The target is a bacterial ferredoxin: MNNQKPSEPDVELADCIECGVCADLCPDVFEMTDAGYVRVIPQPVYPKDCVDEAIKHCPADCIRWNPQAPAGDES

The starting antibody Fv, with each chain numbered sequentially, is: VH: QVQLVESGGGVVQPGRSLRLSCAASGFTFSSYSMHWVRQTPDRGLEWVAIIYKTQGKKFYADSVKGRFTISRDNYKNTLYLQMNSLRAEDTAVYFCARLVVKPRLGLGEDYWGQGTLVTVSS VL: DIQMTQSPSTLSASVGDRVTITCRASQSVYNVVAWYQQKPGKAPKLLIYKASNLETGVPSRFSGSGSGTEFTLTISGLQPDDFVTYYCLQQLGTYTFGQGTKVEIK

The predicted pose of the binder on its target:
Amino acid sequence: MNNQKPSEPDVELADCIECGVCADLCPDVFEMTDAGYVRVIPQPVYPKDCVDEAIKHCPADCIRWNPQAPAGDES
Amino acid sequence: QVQLVESGGGVVQPGRSLRLSCAASGFTFSSYSMHWVRQTPDRGLEWVAIIYKTQGKKFYADSVKGRFTISRDNYKNTLYLQMNSLRAEDTAVYFCARLVVKPRLGLGEDYWGQGTLVTVSS
Amino acid sequence: DIQMTQSPSTLSASVGDRVTITCRASQSVYNVVAWYQQKPGKAPKLLIYKASNLETGVPSRFSGSGSGTEFTLTISGLQPDDFVTYYCLQQLGTYTFGQGTKVEIK
């Protein structure tokens, strides 16, 4: 099954341990907020190589490629 | 209640193979990463391998890489460790473990099996 | 593998003492370090997670600190039950235990 929508990375915040690894590996895509949780920085095209590295090395296994969220899912 | 029960240990000669099994119950097995950890009196705890809940994501300690294979059957709620080319230094008690890296919510607990003894000697 | 060098291997102390146990990682492991206590014949018990967070039900005399490559477990006011073995564990995708520290009565 091909992906009919552009993939975007998704972080399951309930599983996230807030270690900062993904932000170090892929800083254009992931950032640690002042509150300490991880945020995905919106990008017109997500760099696959560094996102894949972040997924591979996430200690909590909480990052995945997701089909693009519906337009109203911006929280 | 969570239970982890290892089996398959025994005495084998160097160079031979063994397969360990760990039967899991009392939790949704497929939702958790699972580990093998071994222990000896002189070397203490040594992590062996992890299989994450995400398919295909596995890591091994350098000491076993290329010789051991971790796998899981989510249908049977069973974790496996295939141990090939066994060496004397692989002699240890092997534990099946559910080790959680605590999320921001702080949920989840570690659980350990009772262990199964593997002895590799001539 | 990421090495975790734990020291000391054995520590002699008296009830009421303050002791520290250290672990050095061979490369940065961020804050992804746990500390475990193991009593003879028992499974290891989690004390500290993410370097400095106290696990529920663990007495407040236990504390952890550090980030990057240097980590410490401190026990303030040792109790009789604390004369057991302690391990650090890095959990950064792969896992490595330190060699362990046996705390013995002086």

All structures and effects of edits described here come from computational prediction, not measurement.

The first mutant, heavy S33→Q / light N31→M, is predicted to stabilize the complex. Light N31 only grazes target E18 and C19, whereas methionine settles against C19, plausibly a better nonpolar match. Heavy Q33 adds a faint touch on target P59, so either edit may contribute. This mutant becomes the parent, the design that further edits build on.

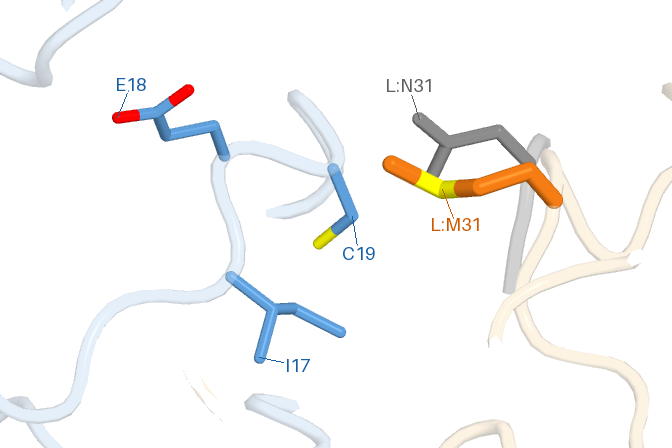
Light N31→M beside target I17, E18 and C19, with the old side chain gray, the new one orange and the target blue. In every panel, a dashed line is a polar contact in that particular model; the text goes by what most predictions agree on, which may be fewer bonds.

With heavy F59→Y / V101→W, predicted binding is weaker. The tryptophan keeps target I17 and reaches P59, but heavy Y59 and K57 both lose hold of target K56, which may outweigh that gain.

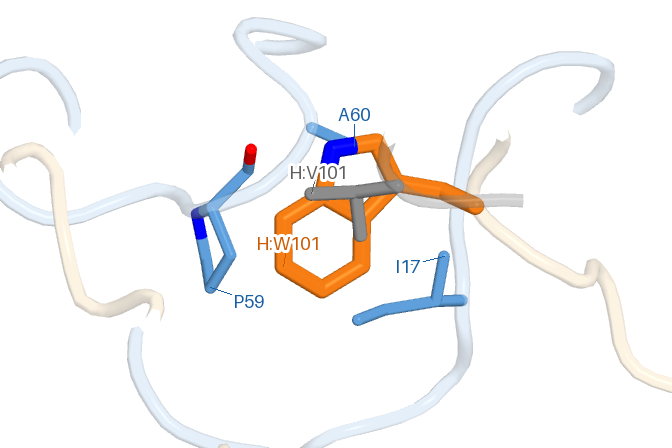
Heavy V101→W with target I17, P59 and A60.

Heavy Y52→R / T54→H / light G93→T makes the modelled interaction much stronger. Heavy R52 lies against target D61, as the tyrosine did, and adds a hydrogen bond to the target C58 backbone. Its positive charge probably suits the acidic neighbor. Heavy H54 rests on target D61 and forms a backbone hydrogen bond with it, while light T93 turns glycine's glancing contact with target H57 into packing and a hydrogen bond. Heavy K57 loses its bonds to the target backbone, apparently an affordable cost. All three edits join the parent.

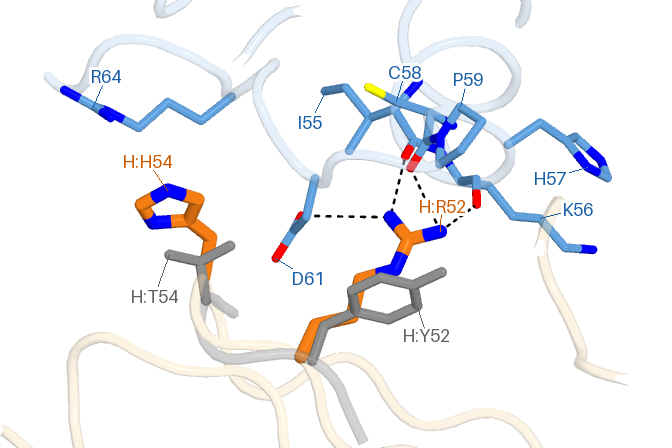
Heavy Y52→R / T54→H near target K56, C58 and D61.

Heavy P103→N / light L92→W is predicted to destabilize the complex greatly. Heavy N103 trades proline's contact with target I17 for a hydrogen bond to the target A14 backbone, and light W92 fills in against target V21 and H57. Losing proline's rigidity may cost more than these contacts return.

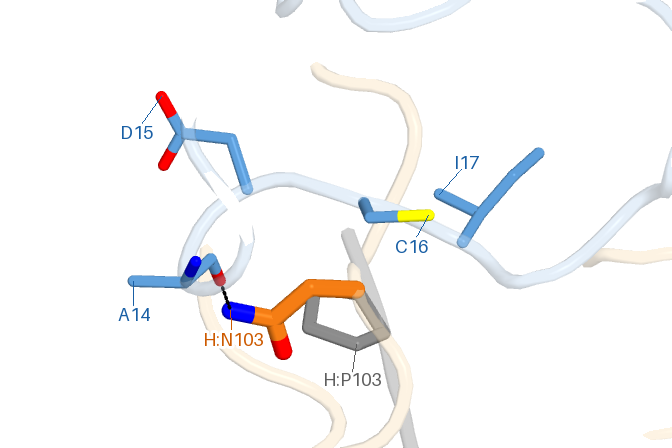
Heavy P103→N alongside target A14, D15 and I17.

Predicted binding is much weaker for heavy R52→M / K102→R / light L92→D. The mutant cannot be placed reliably on the target, so its contacts are unknown. Methionine cannot reproduce arginine's hydrogen bond to target C58, which is one possible cause.

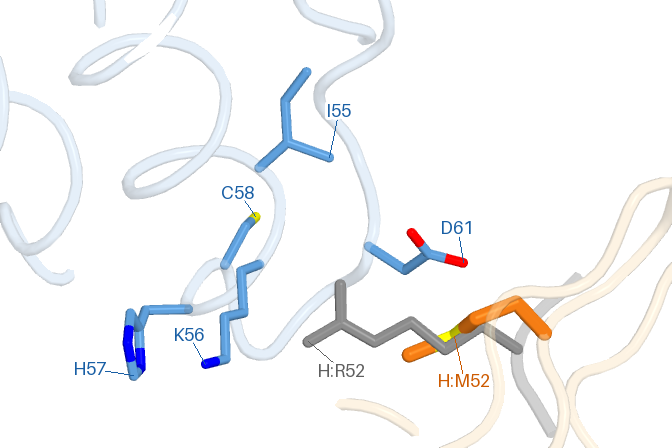
Heavy R52→M overlaid on the parent's pose, near target C58 and D61.

For light Y30→F / K50→R / T93→V, the modelled interaction gets far weaker. Light R50 preserves lysine's contacts with target I17. The other edits each remove a hydroxyl: light F30 and V93 stay against target D24 and H57, respectively, but no longer hydrogen-bond to them. Shape alone seems insufficient here.

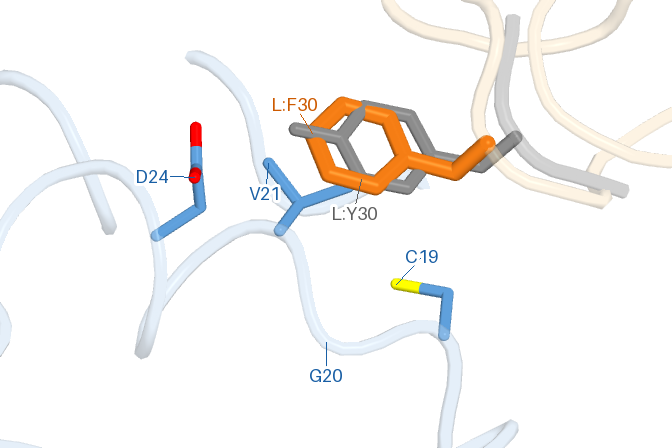
Light Y30→F with target C19, V21 and D24.

Heavy R52→Q / V101→L / K102→V sharply weakens predicted binding. Heavy L101 keeps valine's partners, and heavy V102 now leans on target I17. However, the shorter, neutral heavy Q52 drops the bond to target C58, heavy H54 leaves target D61, and light T93 loses its bond to target H57. The arginine may help hold this whole region in position.

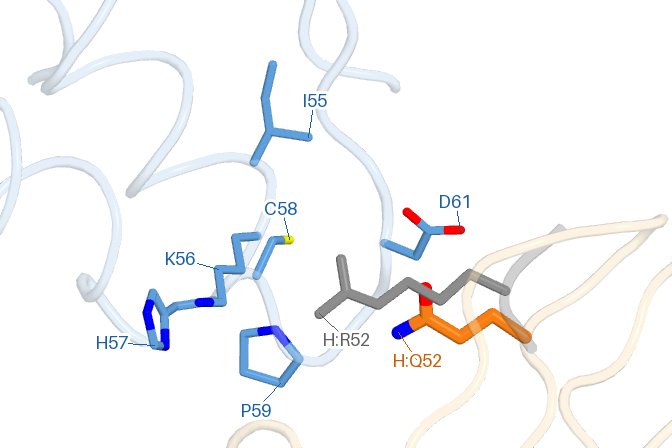
Heavy R52→Q beside target H57, C58 and D61.

Pairing heavy H54→E / light Y30→F is predicted to destabilize the complex severely. Glutamate gives up histidine's contacts with target D61, plausibly because the two acids repel. Light F30 again lacks the hydrogen bond to target D24.

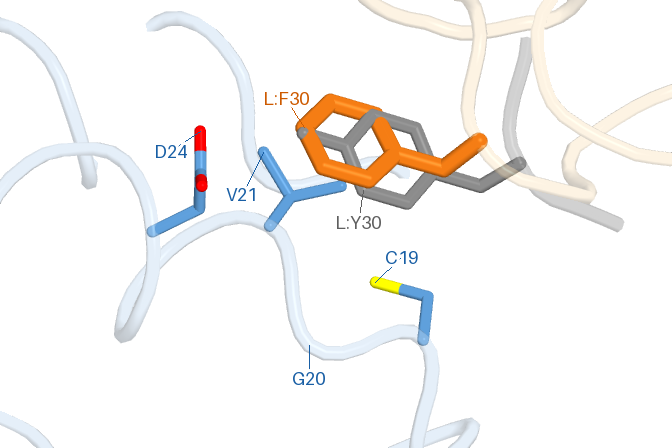
Light Y30→F near target G20, V21 and D24.

The modelled interaction gets much weaker with heavy R52→W / light K50→H. No dependable arrangement emerges to explain why, though both replaced side chains are long, positive donors to the target backbone in the parent.

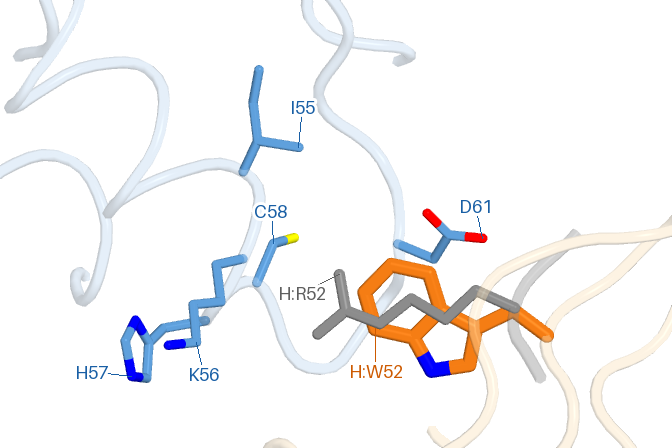
Heavy R52→W with target K56, C58 and D61.

Heavy H54→T / light M31→N restores two starting residues, and predicted binding is far weaker. Heavy T54 still hydrogen-bonds to target D61 but lacks histidine's packing, and light N31 merely skims target C19. New backbone bonds appear elsewhere, which suggests that close side-chain fit matters more here than extra hydrogen bonds.

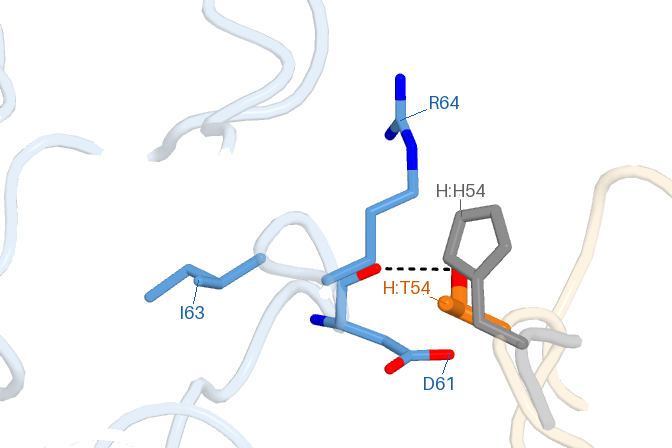
Heavy H54→T beside target D61, I63 and R64.

With heavy L105→D / light K50→V, predicted binding is stronger. Light V50 forgoes lysine's hydrogen bond to the target I17 backbone but stays against that residue, a reasonable pairing of nonpolar side chains. Heavy position 105 has no lasting target contact before or after, so the contacts do not clearly explain the gain. Both edits pass into the parent.

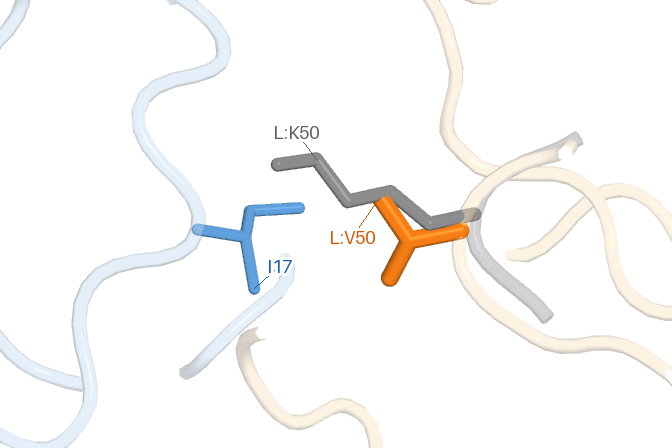
Light K50→V next to target I17.

Heavy R52→T / P103→G is predicted to destabilize the complex heavily, and its placement becomes uncertain. Threonine is probably too short to reach target C58, while glycine removes the ring that sat on target D15 and I17.

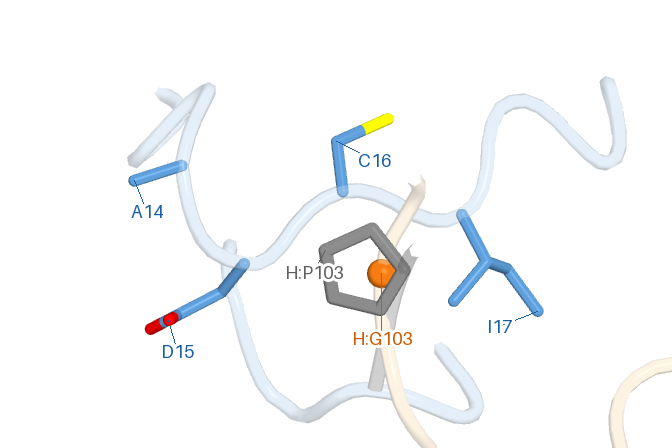
Heavy P103→G with target A14, D15, C16 and I17.

In the heavy P103→G / light V32→I mutant, the modelled interaction gets far weaker. Glycine loses target D15 and hardly reaches I17, while light I32 exchanges target I17 for C19. Both edits thus loosen the grip on target I17, and a salt bridge gained between heavy R104 and target E18 does not compensate.

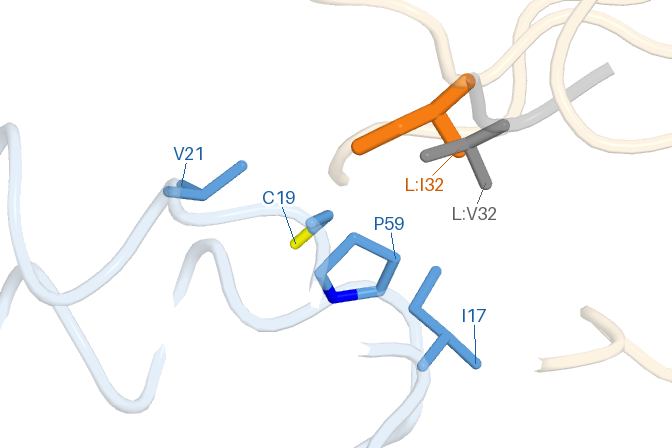
Light V32→I among target I17, C19, V21 and P59.

Light Y30→F / V32→T weakens predicted binding. Phenylalanine adds contact with target G20 but cannot hydrogen-bond to target D24. Threonine, similar in size to valine but polar, keeps target P59 and loses I17.

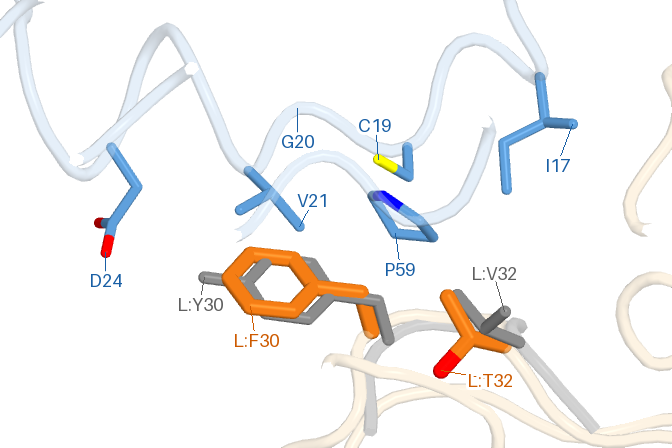
Light Y30→F / V32→T with target I17, G20, D24 and P59.

Light Y30→H / L92→F is predicted to destabilize the complex substantially. Histidine loses tyrosine's contact with target C19 and its bond to target D24. Light F92 sits more firmly on target V21 and H57, but heavy P103 slips off target D15, hinting that the added bulk shifts the antibody.

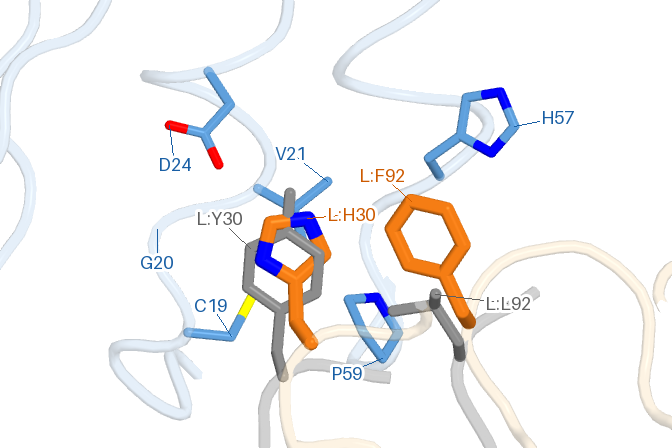
Light Y30→H / L92→F near target C19, V21, D24 and H57.

For heavy V101→I / light L92→E, predicted binding is much weaker, with no trustworthy structure to interpret. A charge near the nonpolar target V21 and P59 could be costly, as could crowding at heavy position 101.

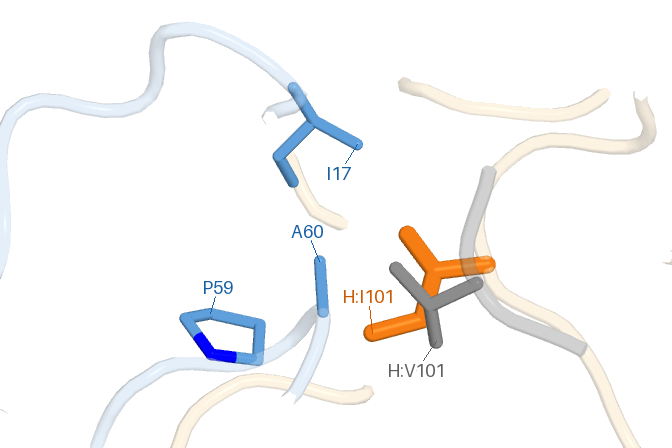
Heavy V101→I overlaid on the parent's pose, with target I17, P59 and A60.

Heavy V101→F / K102→Y / light M31→N leaves the modelled interaction far weaker. The geometry is too uncertain to assign contacts. The new rings may crowd target I17, and asparagine may again forfeit methionine's fit against target C19.

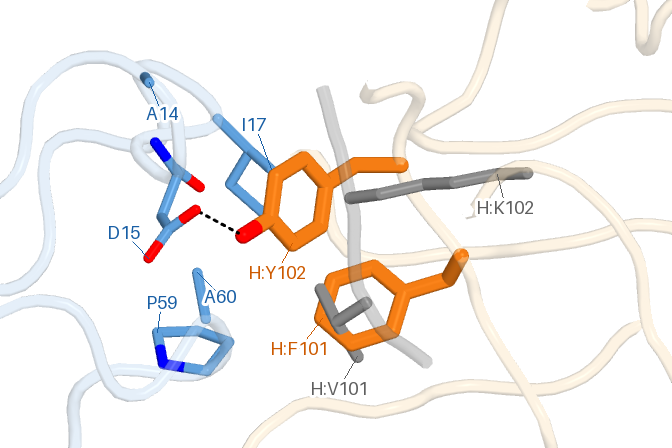
Heavy V101→F / K102→Y beside target D15, I17, P59 and A60.

The best design carries heavy S33→Q / Y52→R / T54→H / L105→D and light N31→M / K50→V / G93→T. Its interface is confidently modelled, and its predicted binding is far stronger than that of the starting antibody.

Its sequence is: VH: QVQLVESGGGVVQPGRSLRLSCAASGFTFSSYQMHWVRQTPDRGLEWVAIIRKHQGKKFYADSVKGRFTISRDNYKNTLYLQMNSLRAEDTAVYFCARLVVKPRDGLGEDYWGQGTLVTVSS VL: DIQMTQSPSTLSASVGDRVTITCRASQSVYMVVAWYQQKPGKAPKLLIYVASNLETGVPSRFSGSGSGTEFTLTISGLQPDDFVTYYCLQQLTTYTFGQGTKVEIK

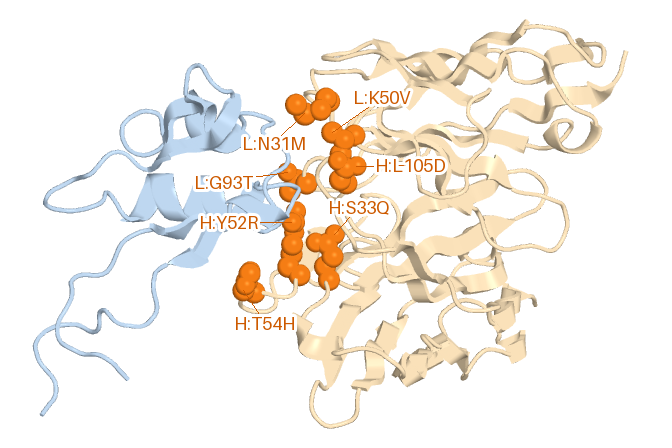
The whole final complex, with the target pale blue, the binder pale orange and the changed side chains as orange spheres.

Because every mutant combines edits, the preferences of single positions remain inferences. Around target C58 and D61, the predictions favor a long, positive hydrogen-bond donor, heavy R52, with the ring of heavy H54 beside it and heavy F59 on target K56. They also favor side chains that both pack and offer a hydroxyl: light Y30 for target D24 and light T93 for target H57. Over the nonpolar patch of target I17, C19, P59 and A60, they favor compact hydrophobic residues, namely heavy V101 and P103 and light V32 and V50, along with the flexible light M31.

The predictions argue against replacing heavy R52 or P103, removing those hydroxyls, enlarging heavy V101, putting an acid at heavy position 54, or putting an acid or aromatic ring at light position 92. On this target, added contacts are not expected to help reliably when they come at the expense of these anchors.